Tuning an antibody against a bacterial carrier domain

A serine flanked by an aspartate and a methionine marked the binding site on the target, a bacterial carrier domain-containing protein. The binder was an antibody Fv, made of a VH and a VL chain.

Target sequence: MTPDDFTRVIGEALTAVAPEIDPKSIEPGVSFRDQFDLDSMDFLNFVIALHKKLGIDIPEADYPRLYTLDNAVAYLASKAGAPRTADT

Starting antibody: VH: EVQLVESGGGLVQPGGSLRLSCAASGFAVSVYSMNWVRQAPGKGLEWVGEIKSFMGGSTTHYAESVKGRFTISRDDSKNSLYLQMNSLKTEDTAVYYCARLLPGKDESDNPEIRKLPWGQGTTVTVSS VL: DIVMTQTPLSLSVTPGQPASISCKSSQSLVDRRGRIRLNWVLQKPGQSPQRLIYEASNRASGVPDRFSGSGSGTDFTLKISRVEAEDVGVYYCMQLLSNTTFGQGTKLEIK

This is the structural model for those sequences.
């Protein structure tokens, strides 16, 4: 899966939990807490949706890595074993 | 194995102060809304207050009976919850529990966590 | 504050017979996502509370299927289809919509 694939899946998971969110409006470096009106149940359901869509087990210690779109893409790519793009 | 362990209870005079601690293991306290609940001798459960999760803004909320006297805080690096109690009254005498009132993602299916992730409690006695 | 009212406050039940506990809230417990912010907990003698039912009708892990929860809005019910000796204790409903509040508790005893 590519970074764009992860971006799409994250957007789908967010809108499944919070239908008012437009995935194209997500600011990639800003916390979801600061962009959207989400509570702790919304966030837990978001993580459950990511697990169902991707088959990736996400330990609770890693949940803070999912607070922004950019960090969530990087985290999920690392867990899926996808090679990082060679940009360094 | 989710676990919560309260400490810091004791005997204190009216008007005094006490600080309770709650050490958590098996989950990150910042992920969940964390609560203090108390039970006076022979009485039912009474919610004291909460600190919301990081995603919920980490705001604190209190029962009217304790507002202005009690302060809840969280130290994410120590995975701990605190209750600062000031201007204590005899009516504050109770067993104090820290609690996670929401199920975790996978822990809700584990028979070992069928009991709510509540601590065993710490006793506060406010008496002259 | 949302007031939670339980009835009855005490039950005495012959083993094997059903039991039913009512819980009413002073306002709807449905949140903006349609979730019902109502839990049931049991406190057995000398123990910390344990979770039975979350979101009005979902059994917590390890809870026997003789326990069931129902209701919506402001009226909720916990049912035990066949009471067993291990079911003794105090049952509380609790709302999680705003500044968590508990019902008064219902003490279940075996007669």
């Amino acid at each position: 899966m590519t970074p764009d694939d992860f971006t799409r899946v994250i957007g789908e998971a967010l809108t499944a939990v919070a239908p008012e969110i437009d995935p194209k409006s997500i600011e990639p470096g800003v916390s979801f807490r600061d962009q959207f009106d989400l509570d702790s149940m919304d966030f837990l359901n978001f993580v459950i949706a990511l697990h169902k869509k991707l088959g990736i087990d996400i330990p609770e210690a890693d949940y803070p890595r999912l607070y922004t779109l950019d960090n969530a893409v990087a985290y999920l790519a690392s867990k899926a074993g996808a090679p990082r793009t060679a940009d360094t | 194995e989710v676990q919560l362990v309260e400490s810091g209870g004791g005997l204190v005079q009216p008007g005094g102060s006490l600080r309770l601690s709650c050490a958590a293991s098996g989950f990150a306290v910042s992920v969940y809304s964390m609560n203090w609940v108390r039970q006076a001798p022979g009485k039912g459960l009474e919610w004291v207050g909460e600190i919301k999760s990081f995603m919920g803004g980490s705001t604190t909320h209190y029962a009217e009976s304790v507002k202005g006297r009690f302060t809840i805080s969280r130290d994410d690096s120590k995975n701990s919850l605190y209750l600062q109690m000031n201007s204590l009254k005899t009516e504050d005498t109770a067993v104090y529990y820290c609690a996670r009132l929401l199920p975790g993602k996978d822990e809700s299916d584990n028979p070992e966590i069928r009991k709510l992730p509540w601590g065993q409690g710490t006793t506060v006695t406010v008496s002259s | 504050d949302i007031v939670m009212t339980q009835t009855p406050l005490s039950l005495s039940v012959t083993p094997g017979q059903p039991a039913s506990i009512s819980c009413k809230s002073s306002q709807s417990l449905v949140d903006r996502r349609g979730r019902i912010r109502l839990n049931w907990v049991l406190q057995k003698p000398g123990q910390s509370p344990q979770r039975l039912i979350y979101e009005a009708s979902n059994r917590a892990s390890g809870v026997p299927d003789r326990f069931s929860g129902s209701g919506s809005g402001t009226d909720f019910t916990l049912k035990i289809s066949r009471v067993e000796a291990e079911d003794v204790g105090v049952y509380y409903c609790m709302q999680l919509l705003s500044n968590t509040t508990f019902g008064q508790g219902t003490k279940l005893e075996i007669k």

All structures and outcomes here were computed predictions, not measurements. Each mutant was compared with the reference, meaning the best design up to that point. Numbering runs sequentially along each chain, and antibody residues are marked VH or VL.

The first mutant swapped F to K at position 54 of VH, where the phenylalanine had rested against target R33 and Y67 and made a backbone hydrogen bond to R33. Against the reference, it likely lost on binding. The lysine only grazed Y67, and its positive charge may have been unwelcome near R33.

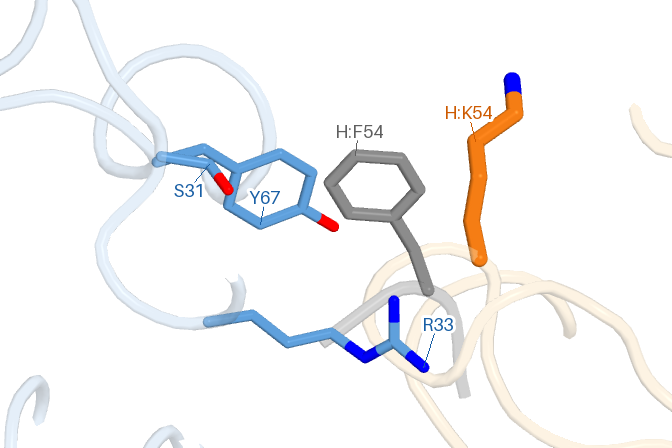
F to K at VH position 54 beside target R33 and Y67, with the old side chain gray, the new one orange and target residues blue. Throughout, dashed lines are the polar contacts of just the one model drawn; the text goes by what most predictions agree on, which may be fewer bonds.

Next came R to Q at position 35 of VL. This arginine had formed salt bridges with target D39 and D42 and leaned on M41. The predicted effect on binding was unfavorable. Glutamine held no steady contact, probably because a neutral amide could not replace a positive charge between two carboxylates.

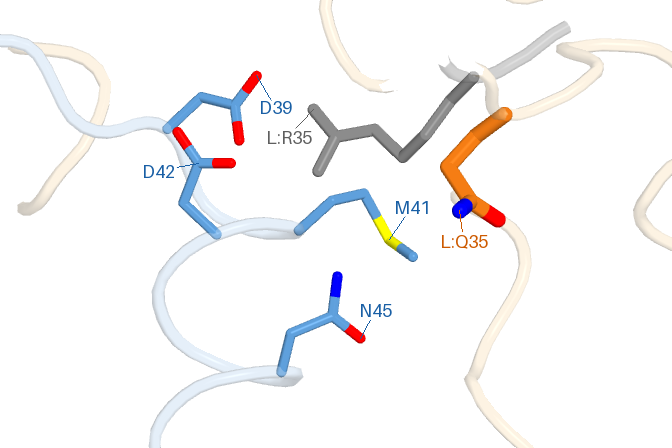
R to Q at VL position 35, with target D39, M41, D42 and N45.

The swap of G to E at position 57 of VH replaced a glycine that had brushed target R33. The modelled consequence for complex formation was no real difference, so the reference stood. The glutamate lay near the like charge of target D34, while VH F54 and M55 traded some contacts for others, perhaps leaving the balance even.

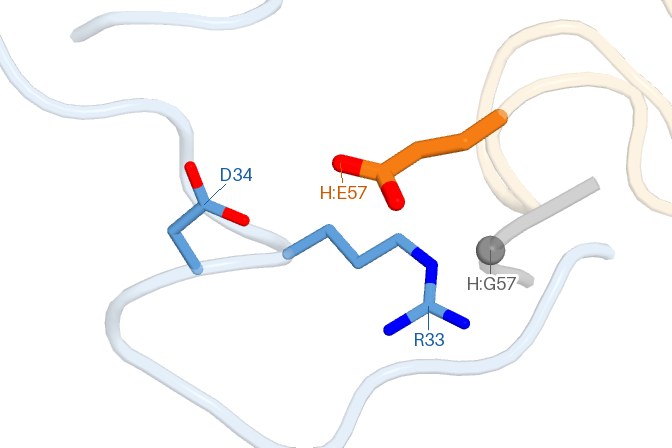
G to E at VH position 57, with target R33 and D34.

Another mutant changed R to S at position 35 of VL, again replacing the partner of target D39 and D42. Its predicted binding strength shrank. Serine made no lasting contact, and new contacts from VH D109 and N110 around target H51 and K52 apparently did not repay the missing salt bridges.

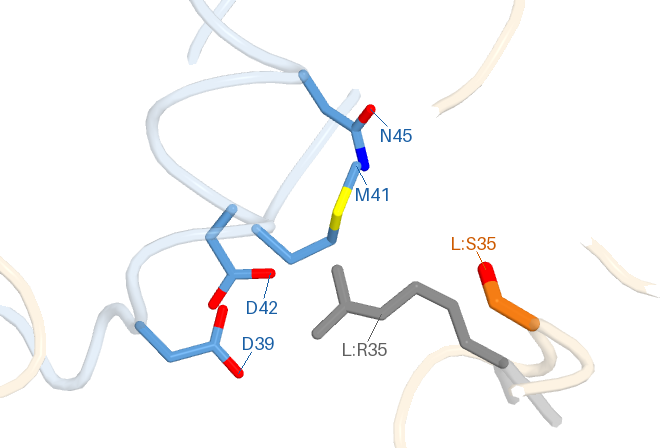
R to S at VL position 35, with target D39, M41, D42 and N45.

In CDR-H3, D to N at position 106 of VH altered a residue with no stable hold on the target. It likely tied with the reference on binding and was not kept. Asparagine found no partner either, suggesting that this charge mattered little.

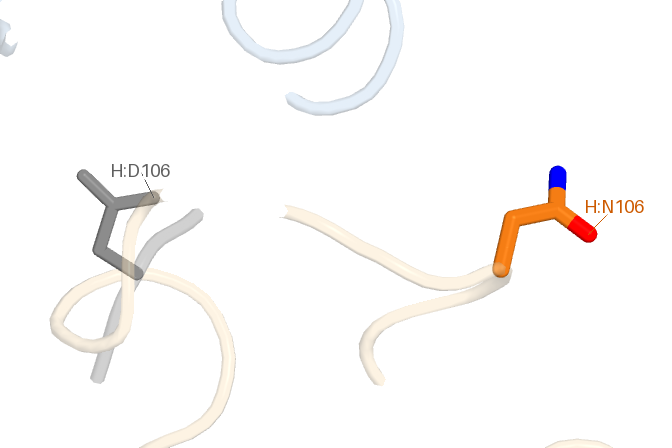
D to N at VH position 106, with the old binder laid onto the new pose.

The swap of A to L at position 28 of VH replaced an alanine that had scarcely reached target E60. The computed verdict on binding was favorable, and this mutant became the reference. Leucine settled against target E60 and A61, with a backbone hydrogen bond to E60, while VL R37 gained a salt bridge to target D39. The longer side chain plausibly filled space that alanine had left open.

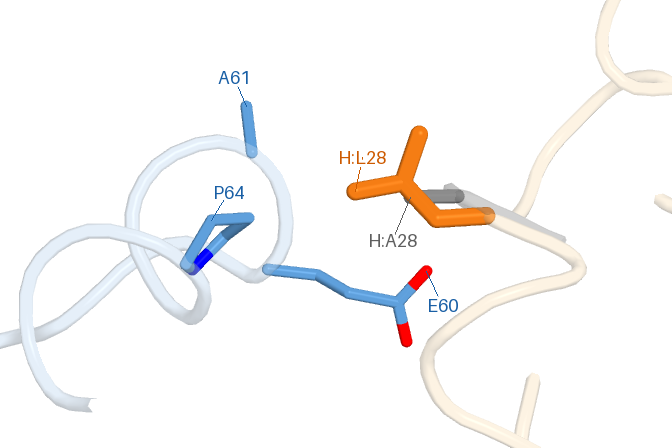
A to L at VH position 28, with target E60, A61 and P64.

One mutant combined S to T at position 53 of VH with R to P at position 32 and R to G at position 33 of VL. The serine had skimmed target S40, and the arginines between them had formed salt bridges with target E20, D37 and D42. The predicted consequence for complex formation was a large loss. The antibody could no longer be placed reliably on the target. Removing two positive charges from an acidic patch was a plausible cause, though no swap was tested alone.

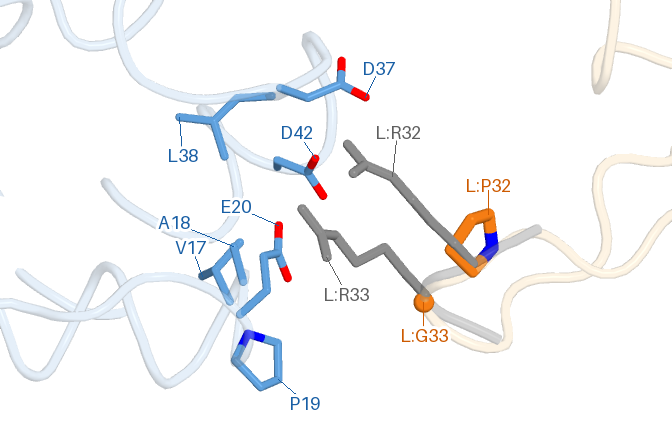
R to P at VL position 32 and R to G at VL position 33, laid onto the earlier pose near target E20, D37 and D42.

Then came V to Y at position 31 of VH, where valine had sat against target Y63. Expected binding strength shrank sharply. No trustworthy binding arrangement emerged, so contacts could not explain the result, but the ring may have been too bulky.

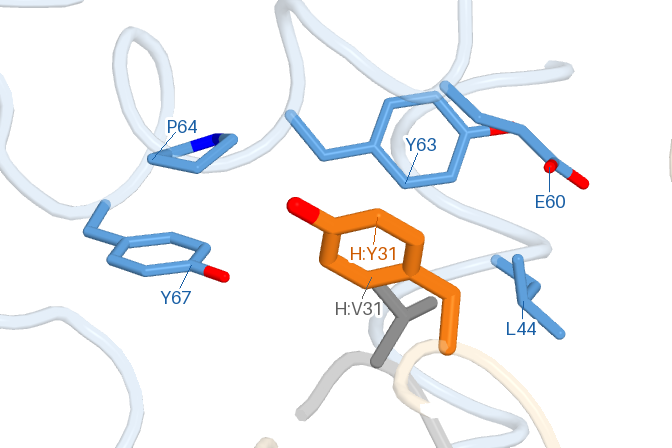
V to Y at VH position 31, with target L44, E60, Y63, P64 and Y67.

The swap of R to Y at position 35 of VL put an aromatic ring in place of the arginine bridging target D39 and D42. Against the reference, it likely lost on binding. Tyrosine made a hydrogen bond to target N45 instead. Three neutral replacements of different sizes had now fallen short, which pointed to charge as the likely requirement.

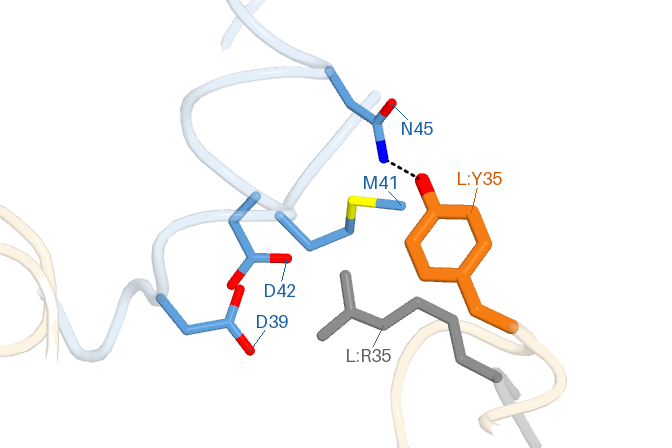
R to Y at VL position 35, with target D39, M41, D42 and N45.

With L to I at position 28 of VH, the leucine lying on target E60 and A61 was exchanged for its isomer. The predicted effect on binding was neutral, and leucine stayed. Isoleucine made the same contacts, so the branch point seemed unimportant.

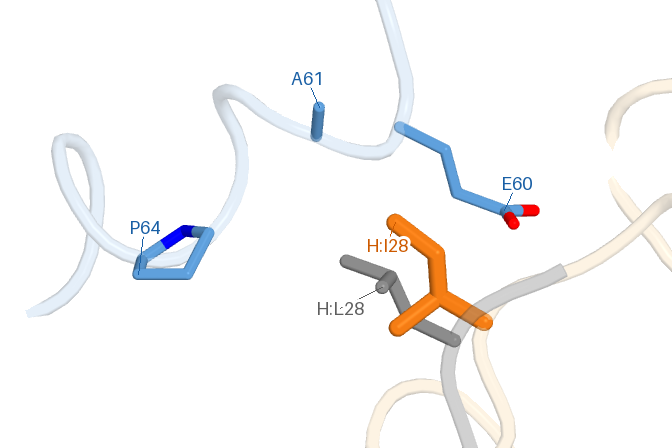
L to I at VH position 28, with target E60, A61 and P64.

Three VH swaps arrived together: V to W at position 31, G to Q at position 57 and P to M at position 103. The valine had contacted target Y63, while the glycine and proline had lightly touched R33 and M41, respectively. For complex formation, the modelled result was a large loss. Tryptophan reached target F43, E60, Y63, P64 and Y67, and the other two new residues stayed marginal. However, VH F54 lost its packing against target R33, and VH M55 came away from F32 and L38. Bulk at position 31 may have displaced the neighbouring loop, which would fit the tyrosine result there, but the tryptophan was not tested separately.

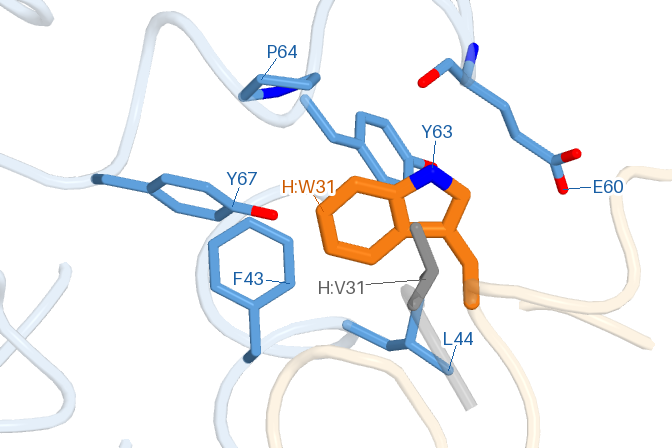
V to W at VH position 31, with target F43, E60, Y63, P64 and Y67.

The next mutant carried L to F at position 28 of VH, where leucine had met target E60 and A61. Predicted binding strength fell steeply. Phenylalanine kept those contacts, while VH M55 lost target L38 and VH K105 gained I48. These small shifts did not explain so large a drop.

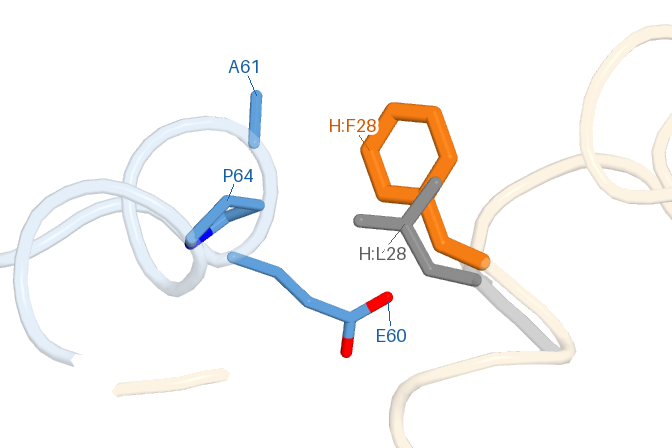
L to F at VH position 28, with target E60, A61 and P64.

The swap of S to D at position 33 of VH changed a serine that had only just reached target S40, the serine marking the site. It likely won on binding and became the new reference. Aspartate formed a hydrogen bond with S40, presumably because its carboxylate offered that hydroxyl a stronger acceptor with longer reach.

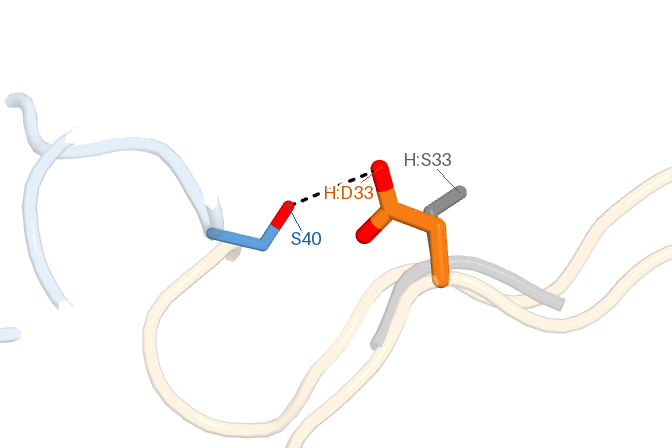
S to D at VH position 33, with target S40.

Another VH mutant joined F to E at position 54, M to F at position 55 and D to I at position 106. The old phenylalanine had touched target R33 and Y67, the methionine had nestled among target F32, R33, L38, F43 and Y67, and the aspartate had lacked a steady partner. The computed verdict on binding was favorable, and all three swaps entered the reference. In a shifted pose, VH E54 hydrogen-bonded to target Y67. VH F55 kept the methionine's neighbours, added target D39 and made backbone hydrogen bonds to R33 and Y67, while VH I106 lay against target M41. Fuller hydrophobic packing and new hydrogen bonds may both have helped, but no single swap could be credited.

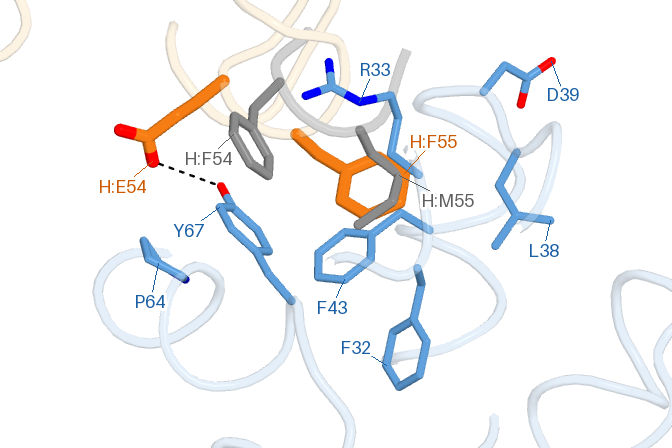
F to E at VH position 54 and M to F at VH position 55, with target F32, R33, L38, F43 and Y67.

The swap of I to L at position 106 of VH reshaped the side chain resting on target M41. Predicted binding strength persisted at about the same level, and isoleucine stayed. Leucine touched target L44 and I48 as well as M41, but the wider reach brought no evident benefit.

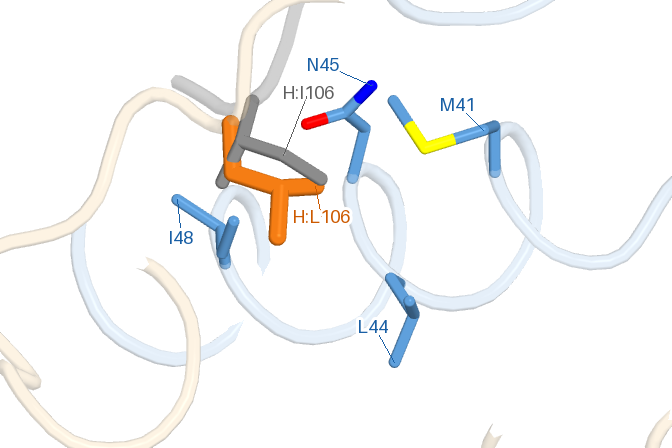
I to L at VH position 106, with target M41, L44, N45 and I48.

The best design overall carried five swaps, all in VH: A to L at position 28, S to D at position 33, F to E at position 54, M to F at position 55 and D to I at position 106. It was predicted to bind far better than the start, with a confidently modelled interface.

Final antibody: VH: EVQLVESGGGLVQPGGSLRLSCAASGFLVSVYDMNWVRQAPGKGLEWVGEIKSEFGGSTTHYAESVKGRFTISRDDSKNSLYLQMNSLKTEDTAVYYCARLLPGKIESDNPEIRKLPWGQGTTVTVSS VL: DIVMTQTPLSLSVTPGQPASISCKSSQSLVDRRGRIRLNWVLQKPGQSPQRLIYEASNRASGVPDRFSGSGSGTDFTLKISRVEAEDVGVYYCMQLLSNTTFGQGTKLEIK

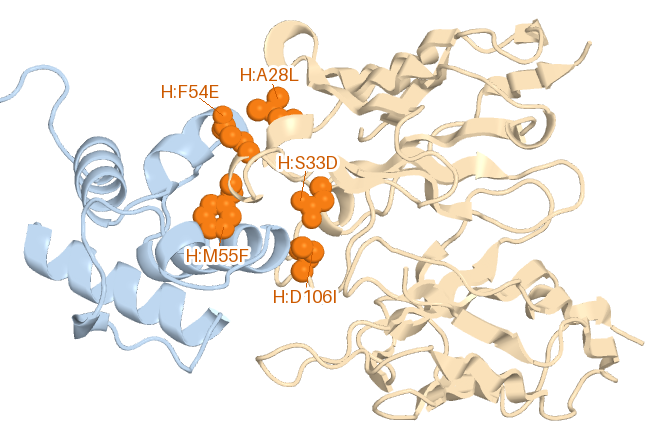
The whole final complex, with the target pale blue, the binder pale orange and side chains that differ from the start as orange spheres.

The predictions favored positive charge facing the target's acidic patch of E20, D37, D39 and D42, supplied by VL R32, R33, R35 and R37. The evidence was clearest for VL R35. In VH, they favored a medium aliphatic side chain at position 28 against target E60 and A61, a compact valine at position 31 against Y63, and an aspartate at position 33 to accept a hydrogen bond from S40. As a group, they also favored VH E54 beside target Y67, VH F55 among target F32, L38 and F43, and isoleucine or leucine at VH position 106 on target M41.

They disfavored removing the tested VL arginines, placing lysine at VH position 54, and putting aromatic rings at VH positions 28 or 31. Extra contacts alone did not guarantee better predicted binding, especially when a neighbouring loop lost some of its own.